A binder for this site on a DUF2218 domain-containing protein from Burkholderia had to grip a surface made mostly of β-strands and crowded with histidines. Their rings can both pack and hydrogen-bond, but they sit among acidic groups and small nonpolar residues, so shape and polarity had to be matched together. The binder was a nanobody, numbered here sequentially along its chain. All structures and outcomes came from computer modelling and were not tested experimentally.

Target sequence: MTIRIEPGDKREIAETLGRYFEARSIPFHIEEHPADVLHIGFHADGHPAAVTVTFDEDAFAAFAQWDIEQKRLALRRLADEFAEMMAQRSPTAHAGDLHINRF

Starting nanobody: QVQLQESGGGLVQPGGSLRLSCAASGSISNIFRMGWYRQDPGKGRELVALILAGGTTVYAGSVKGRFTISRDNAKNTVYLEMSSLKPEDTAVYYCNAAKLSDSGPSLDFWGQGTQVTVSS

Here is the predicted structure of the unmutated complex.
Amino acid sequence: MTIRIEPGDKREIAETLGRYFEARSIPFHIEEHPADVLHIGFHADGHPAAVTVTFDEDAFAAFAQWDIEQKRLALRRLADEFAEMMAQRSPTAHAGDLHINRF
Amino acid sequence: QVQLQESGGGLVQPGGSLRLSCAASGSISNIFRMGWYRQDPGKGRELVALILAGGTTVYAGSVKGRFTISRDNAKNTVYLEMSSLKPEDTAVYYCNAAKLSDSGPSLDFWGQGTQVTVSS
């Protein structure tokens, strides 16, 4: 069990973020909290860790207007940004943040 | 177990200001997110503001520019400064804290709520 989000654009975003963990064989959990907040739970160095992903209120509206190719490119950029944030995260930090102004 | 105690609610005229406080006690290590939600009777709970472990703040569009969330780590307390209050801000305001869990999902704790009434 890895992603608990209703089908739609948020699910696609969560699946994109989930691929980071899948590629590294890291067990993970993603769930939606009210107001477009995604919680990602996993383990780092044997300890519980989390990343909270938040979005500007216009981000989903803009994403929803794009065609399939535009969405695919936006999700690729998101995946790269997430990987960069994860690479810069302190190994001893149990929580991290990522705020998306726009895709 | 985390206990959250809200205070600061009350009755205020439109255009007025209030400051809500939420003091956290108990097993408060590993709290990585705190925030405020509000609920009208018969409606679902809606986010008002979040403050994340790294200091990032998030606001609902309806309160952006009028409300400010802040945290005092020494007191384990989060604040919501509300200004330019409108009748539509009338609601019960709930404090929320999230802790890391070993199984993946967050462990969420809620206060009892504090009533804010903006009477025109």
């Amino acid at each position: 069990m890895t992603i608990r989000i209703e089908p739609g654009d948020k699910r696609e975003i969560a699946e994109t973020l989930g691929r980071y963990f899948e590629a590294r064989s890291i067990p993970f959990h993603i769930e939606e909290h009210p107001a477009d907040v995604l919680h990602i739970g996993f383990h780092a160095d044997g300890h519980p860790a989390a990343v909270t992903v938040t979005f500007d209120e216009d981000a989903f509206a803009a994403f929803a207007q794009w065609d399939i190719e535009q969405k695919r490119l936006a999700l690729r950029r998101l995946a790269d940004e997430f990987a960069e944030m994860m690479a810069q995260r302190s190994p001893t930090a149990h929580a991290g943040d990522l705020h998306i102004n726009r895709f | 177990q985390v206990q959250l105690q809200e205070s600061g609610g009350g009755l205020v005229q439109p255009g007025g200001s209030l400051r809500l406080s939420c003091a956290a006690s108990g097993s408060i290590s590993n709290i990585f997110r705190m925030g405020w939600y509000r609920q009208d009777p018969g409606k679902g709970r809606e986010l008002v503001a979040l403050i994340l472990a790294g200091g990032t703040t998030v606001y609902a569009g309806s309160v952006k520019g009028r409300f400010t969330i802040s945290r005092d780590n020494a007191k384990n307390t989060v604040y919501l400064e509300m200004s330019s209050l409108k009748p539509e801000d009338t609601a019960v305001y709930y404090c929320n804290a999230a802790k890391l869990s070993d199984s993946g999902p967050s462990l969420d704790f809620w206060g009892q709520g504090t009533q804010v009434t903006v009477s025109s």

In the starting model, the binder's CDR3 ran along target residues His29, Glu31, His33, His39 and His43, and placed Leu100 against target Pro48, Ala49, Ala50 and His94. CDR1 contributed Phe32 and Arg33, while CDR2 and the framework reached further across the site. Each round made substitutions in the baseline, meaning the best design up to that point.

Round 1 put p.Thr56Val/p.Val58Thr/p.Ser101Ala on the binder, and predicted affinity fell sharply relative to the baseline. In CDR2, Thr56 had grazed target Asp97 and His99, and Val58 had rested on target Thr54; Ser101 in CDR3 had brushed target Pro48. The CDR2 changes swapped polar and nonpolar groups of similar shape, but the variant could not be placed reliably, leaving the cause unknown.

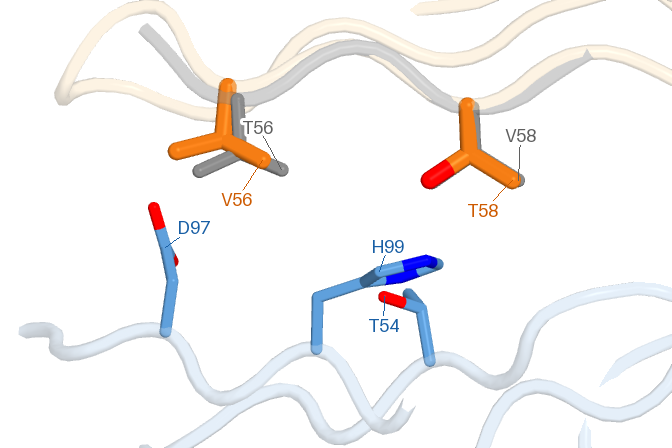
The variant's p.Thr56Val/p.Val58Thr on the earlier pose near target Thr54, Asp97 and His99, with old side chains gray, new ones orange and target residues blue. Only one of the repeated predictions is pictured each time, with dashes for its possible hydrogen bonds; some don't hold up in repeat predictions, and the text doesn't count them.

With p.Gly54Ser/p.Leu100Lys/p.Gly104Leu swapped in, round 2 gave a much weaker predicted binder, with no dependable pose. Gly54 in CDR2 had scarcely reached target Asp97, and Gly104 had bonded through its backbone to target His39. Lysine brought charge to the largely nonpolar patch under Leu100, and leucine added bulk where glycine had approached closely; either could have hurt.

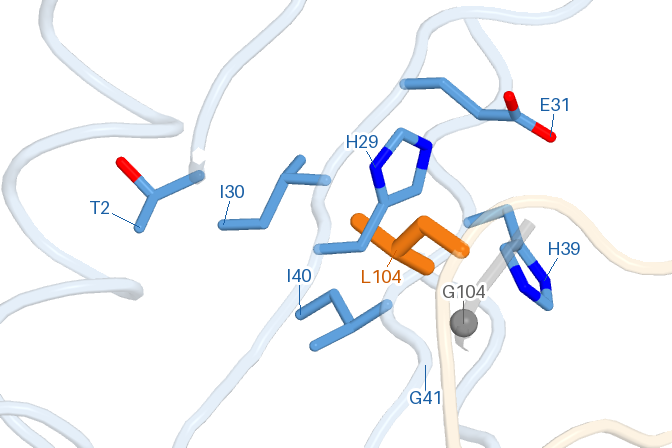
The variant's p.Gly104Leu on the earlier pose, near target His29, Glu31, His39 and Gly41.

When the binder took on p.Leu52Tyr/p.Leu100Tyr/p.Asp102Tyr in round 3, its engagement was predicted to be severely impaired. Leu52 in CDR2 had lain against target Thr52 and Asp97, and the backbone of Asp102 had bonded to target His43. Three large rings, one replacing Leu100, may have been too much to accommodate, though no trustworthy pose emerged to show this.

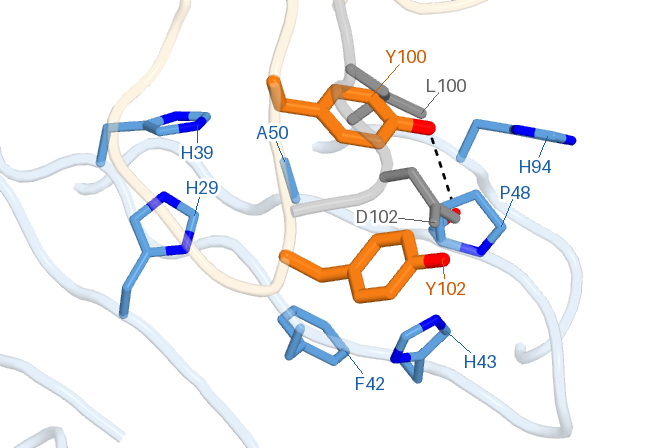
Substitutions p.Leu100Tyr/p.Asp102Tyr with target His43, Pro48, Ala50 and His94.

Round 4 introduced p.Thr56Ala/p.Ser103Asp, and predicted affinity increased, making this the baseline. Ala56 still grazed target Asp97 but no longer His99, and CDR3 position 103 had no lasting contact before or after. The binder also lost the packing of Leu50 on target Val37 and of Leu52 on target Thr52, so the contacts did not explain the gain.

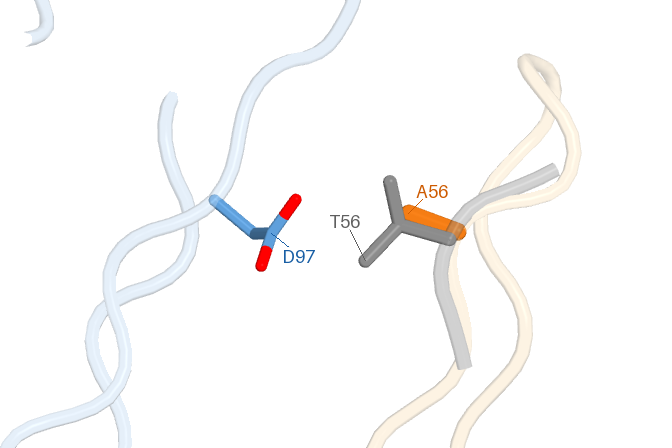
Substitution p.Thr56Ala beside target Asp97, with the old binder laid onto the new pose.

Swapping in p.Phe32Tyr/p.Leu100Asn in round 5 left a far weaker binder in the prediction, which settled on no convincing pose. Phe32 had nestled against target His39, Ala50 and Ala95, next to Leu100 on target Pro48, Ala49 and Ala50. Both substitutions added polar groups over these small nonpolar residues, plausibly giving up water without finding hydrogen-bond partners.

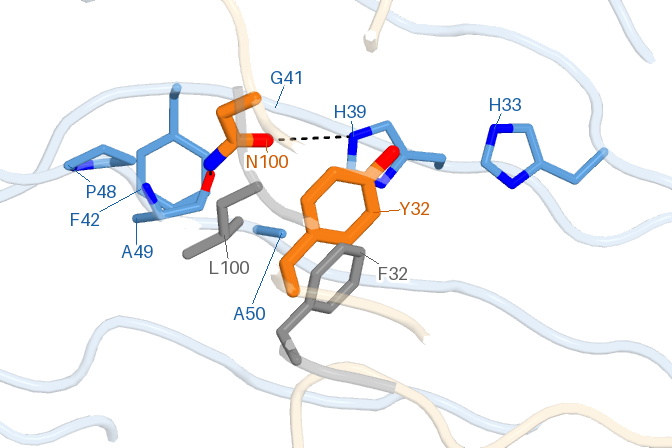
Substitutions p.Phe32Tyr/p.Leu100Asn with target His39, Pro48, Ala49 and Ala50.

With p.Leu100Phe/p.Gly104Ser in round 6, modelled engagement was badly impaired and the binder's position became uncertain. Phenylalanine kept position 100 nonpolar but was larger and flatter than the leucine on target Pro48, Ala49 and Ala50. Serine may have constrained the backbone that Gly104 had presented to target His39. Their effects could not be separated.

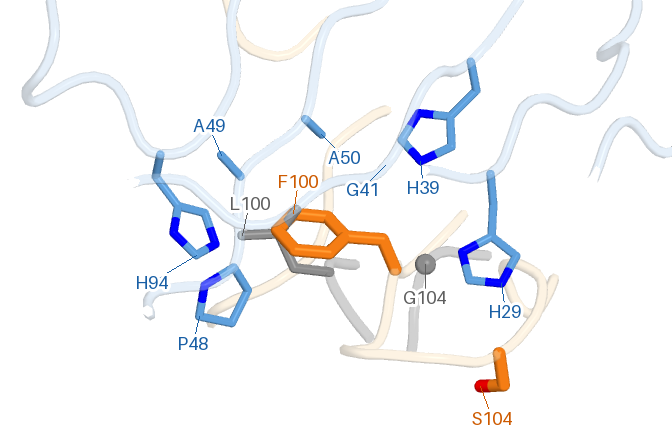
Substitutions p.Leu100Phe/p.Gly104Ser with target His29, His39, Pro48 and Ala50.

Round 7 tried p.Asn30Ser/p.Pro105His; predicted affinity rose, and both were carried forward. Position 30 in CDR1 stayed clear of the target. Pro105 had only packed against target His29, whereas His105 also hydrogen-bonded to it, as did the Gly104 backbone. Leu52 regained target Thr52, although Phe32 left target Ala50 and Ser106 lost backbone bonds to target Glu31 and His39. The new bonds offered a plausible, unproven reason for the gain.

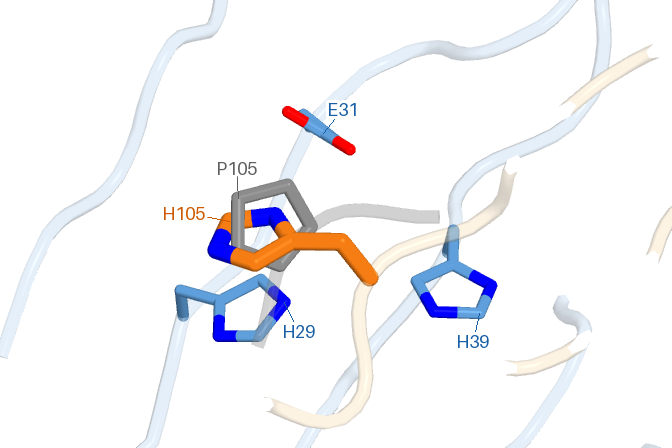
Substitution p.Pro105His with target His29, Glu31 and His39.

Once p.Arg33Leu/p.Leu50Phe/p.Ser101Trp went in for round 8, the binder was predicted to be much weaker and had no credible placement. Arg33 had hydrogen-bonded to the backbone of target His33, which a leucine side chain cannot do. Leu50 and Ser101 had only skimmed target Val37 and Pro48, respectively, but that did not guarantee room for aromatic rings.

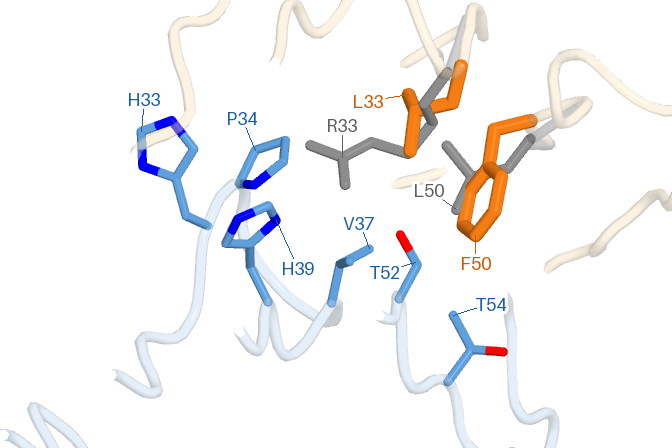
The variant's p.Leu50Phe/p.Arg33Leu on the earlier pose, near target His33, Val37 and Thr52.

Taking on p.Val58Ile/p.Ser106Thr in round 9 impaired the binder's predicted engagement. Ile58 kept target Thr54 and also reached Val37. However, Ser106 had sat against target His39, while Thr106 only brushed Glu31, His33 and His39, and Leu100 lost target His94. The branched threonine may have seated CDR3 less well.

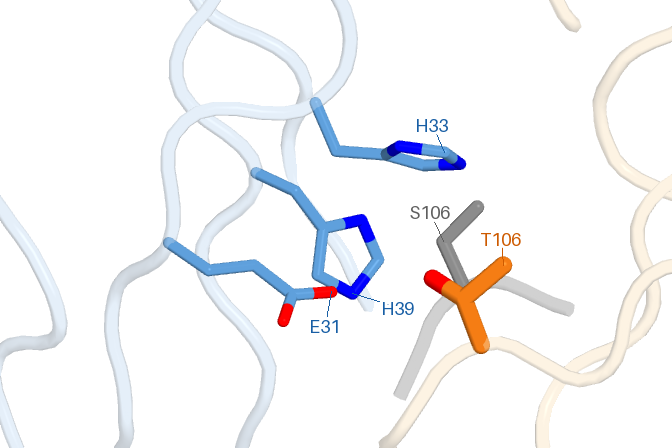
Substitution p.Ser106Thr with target Glu31, His33 and His39.

Round 10 combined p.Arg33Ser/p.Val58Ile, and computed affinity dropped steeply. Ser33 made no stable contact, probably being too short to replace the arginine's bond to the target His33 backbone. Ile58 packed on target Thr54 as valine had, and Phe32 lost target Ala95. The milder decline with Ile58 in round 9 cast suspicion on the loss of arginine, without isolating it.

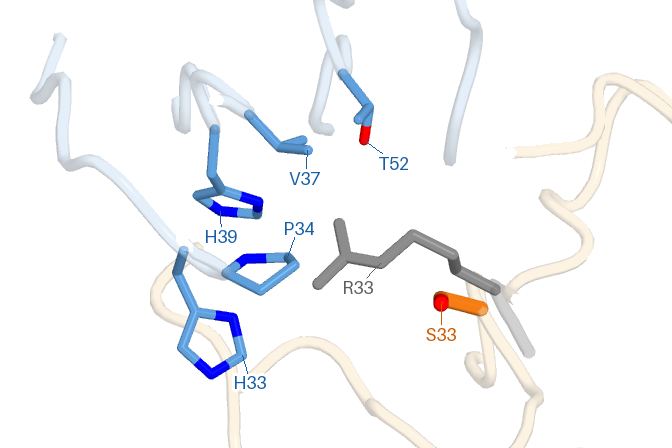
Substitution p.Arg33Ser with target His33, Val37, His39 and Thr52.

Exchanging in p.Asn96Met/p.His105Leu in round 11 produced a weaker predicted binder. Position 96, at the base of the binder's CDR3, had no persistent target contact in either form. Leu105 still leaned on target His29 but could not hydrogen-bond to it, suggesting that packing alone was worth less here, though an indirect effect of Met96 remained possible.

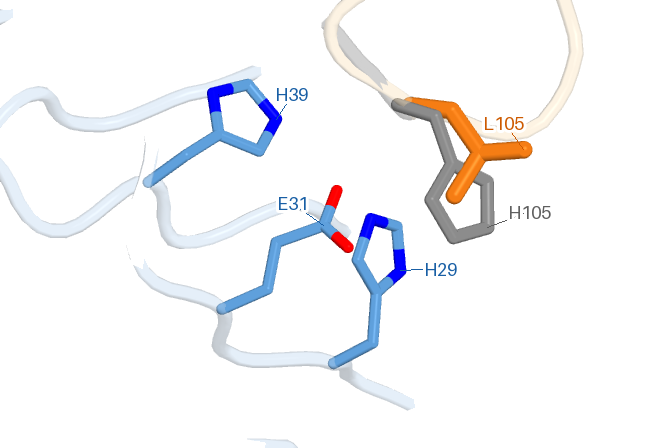
Substitution p.His105Leu with target His29, Glu31 and His39.

When the binder acquired p.His105Thr/p.Asp108Tyr in round 12, expected engagement was greatly impaired. Thr105 kept the packing on target His29 without the hydrogen bond. In CDR3, Tyr108 lay against target His33 and Pro34 but lost the bond Asp108 had made to His33, and Leu100 left target His94. New contacts from Phe32, Arg33 and Ser106 to target Ala50, Thr52 and Glu31, respectively, apparently did not compensate.

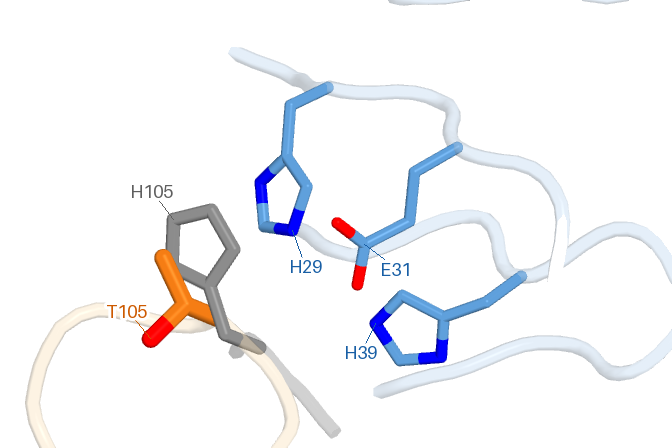
Substitution p.His105Thr with target His29, Glu31 and His39.

Round 13 paired p.Asp102Trp/p.His105Leu; predicted affinity decreased greatly, and the pose was unresolved. Leucine again removed the side chain able to bond with target His29. Since that had cost less in round 11, the bulky tryptophan may have added a penalty where the Asp102 backbone had met target His43.

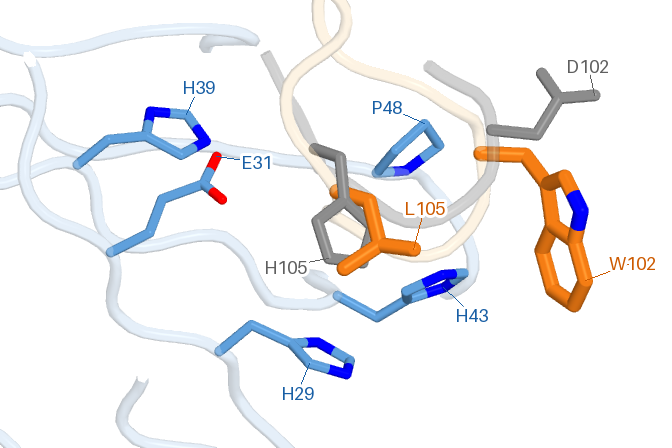
Substitutions p.Asp102Trp/p.His105Leu with target His29, His39, His43 and Pro48.

With p.Phe32Ser/p.Asp102Tyr/p.His105Trp swapped in, round 14 yielded a far weaker modelled binder. Ser32 lost the phenylalanine's packing on target His39 and Ala95. Tyr102 kept the backbone bond to target His43, so that bond did not require aspartate. Trp105 spread over target Arg4, His29 and Glu31 without bonding to His29. Other contacts shifted both ways, but the extra aromatic surface seemingly failed to offset the losses.

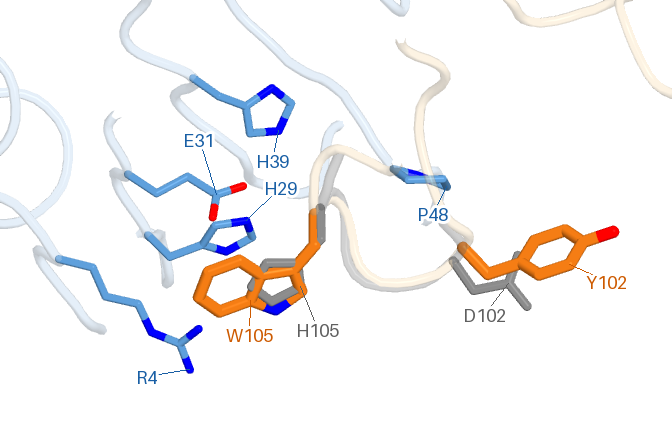
Substitutions p.His105Trp/p.Asp102Tyr with target Arg4, His29, Glu31 and Pro48.

When the binder took on p.Ile31Phe/p.Gly54His/p.Leu107Ile in round 15, predicted engagement was enhanced, and this became the baseline. Positions 31 in CDR1 and 107 in CDR3 remained without steady contacts, while His54 newly grazed target Ala95 and Asp97. Tyr37 and Val58 gained packing on target Ala35 and His99, respectively, as Leu52 lost target Thr52 and Leu100 lost His94. These mixed shifts gave no clear explanation.

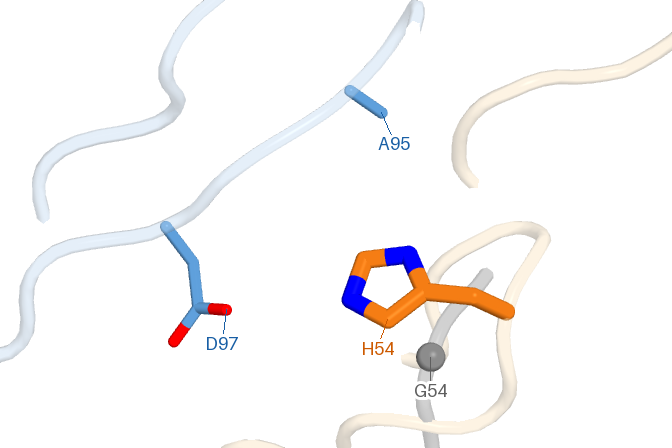
Substitution p.Gly54His beside target Ala95 and Asp97.

Round 16 placed p.Ser101Val/p.Asp103Tyr/p.Gly104Met on the binder, and predicted affinity fell far below the baseline, with no reliable pose. Ser101 had lightly touched target Pro48, and Asp103 target His29 and His43, while the Gly104 backbone had bonded to target His29 and His39. Enlarging all three may have prevented the loop from lying close to the strands.

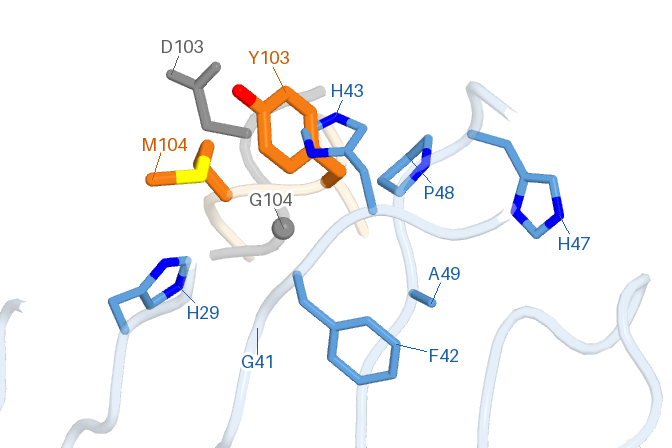
The variant's p.Gly104Met/p.Asp103Tyr on the earlier pose, near target His29, Gly41, His43 and Pro48.

The best design overall came from round 15 and carried p.Asn30Ser/p.Ile31Phe/p.Gly54His/p.Thr56Ala/p.Ser103Asp/p.Pro105His/p.Leu107Ile. It was predicted to bind far better than the starting nanobody, although its interface was modelled with only moderate confidence.

Final nanobody: QVQLQESGGGLVQPGGSLRLSCAASGSISSFFRMGWYRQDPGKGRELVALILAHGATVYAGSVKGRFTISRDNAKNTVYLEMSSLKPEDTAVYYCNAAKLSDDGHSIDFWGQGTQVTVSS

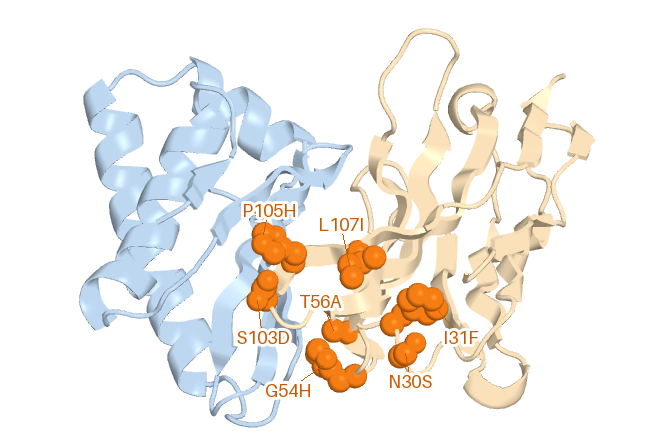
The whole final complex, with the target pale blue, the binder pale orange and side chains differing from the start as orange spheres.

The predictions favored a binder that met the target's histidines with hydrogen bonds as well as packing: His105 at target His29, Arg33 and Asp108 at target His33, and a compact CDR3 whose backbone reached target His43 from position 102 and target His29 and His39 from Gly104. They also favored a small Ser106 and an aromatic Phe32 against target His39, Leu100 on target Pro48, Ala49 and Ala50, and Val58 on target Thr54.

Because substitutions always came in groups, these preferences remained inferences. The changes to avoid were those recurring in poorer predictions: any side chain at binder position 104, charged, polar or aromatic replacements for Leu100, large rings at the CDR3 tip, and the loss of Phe32, Arg33 or His105.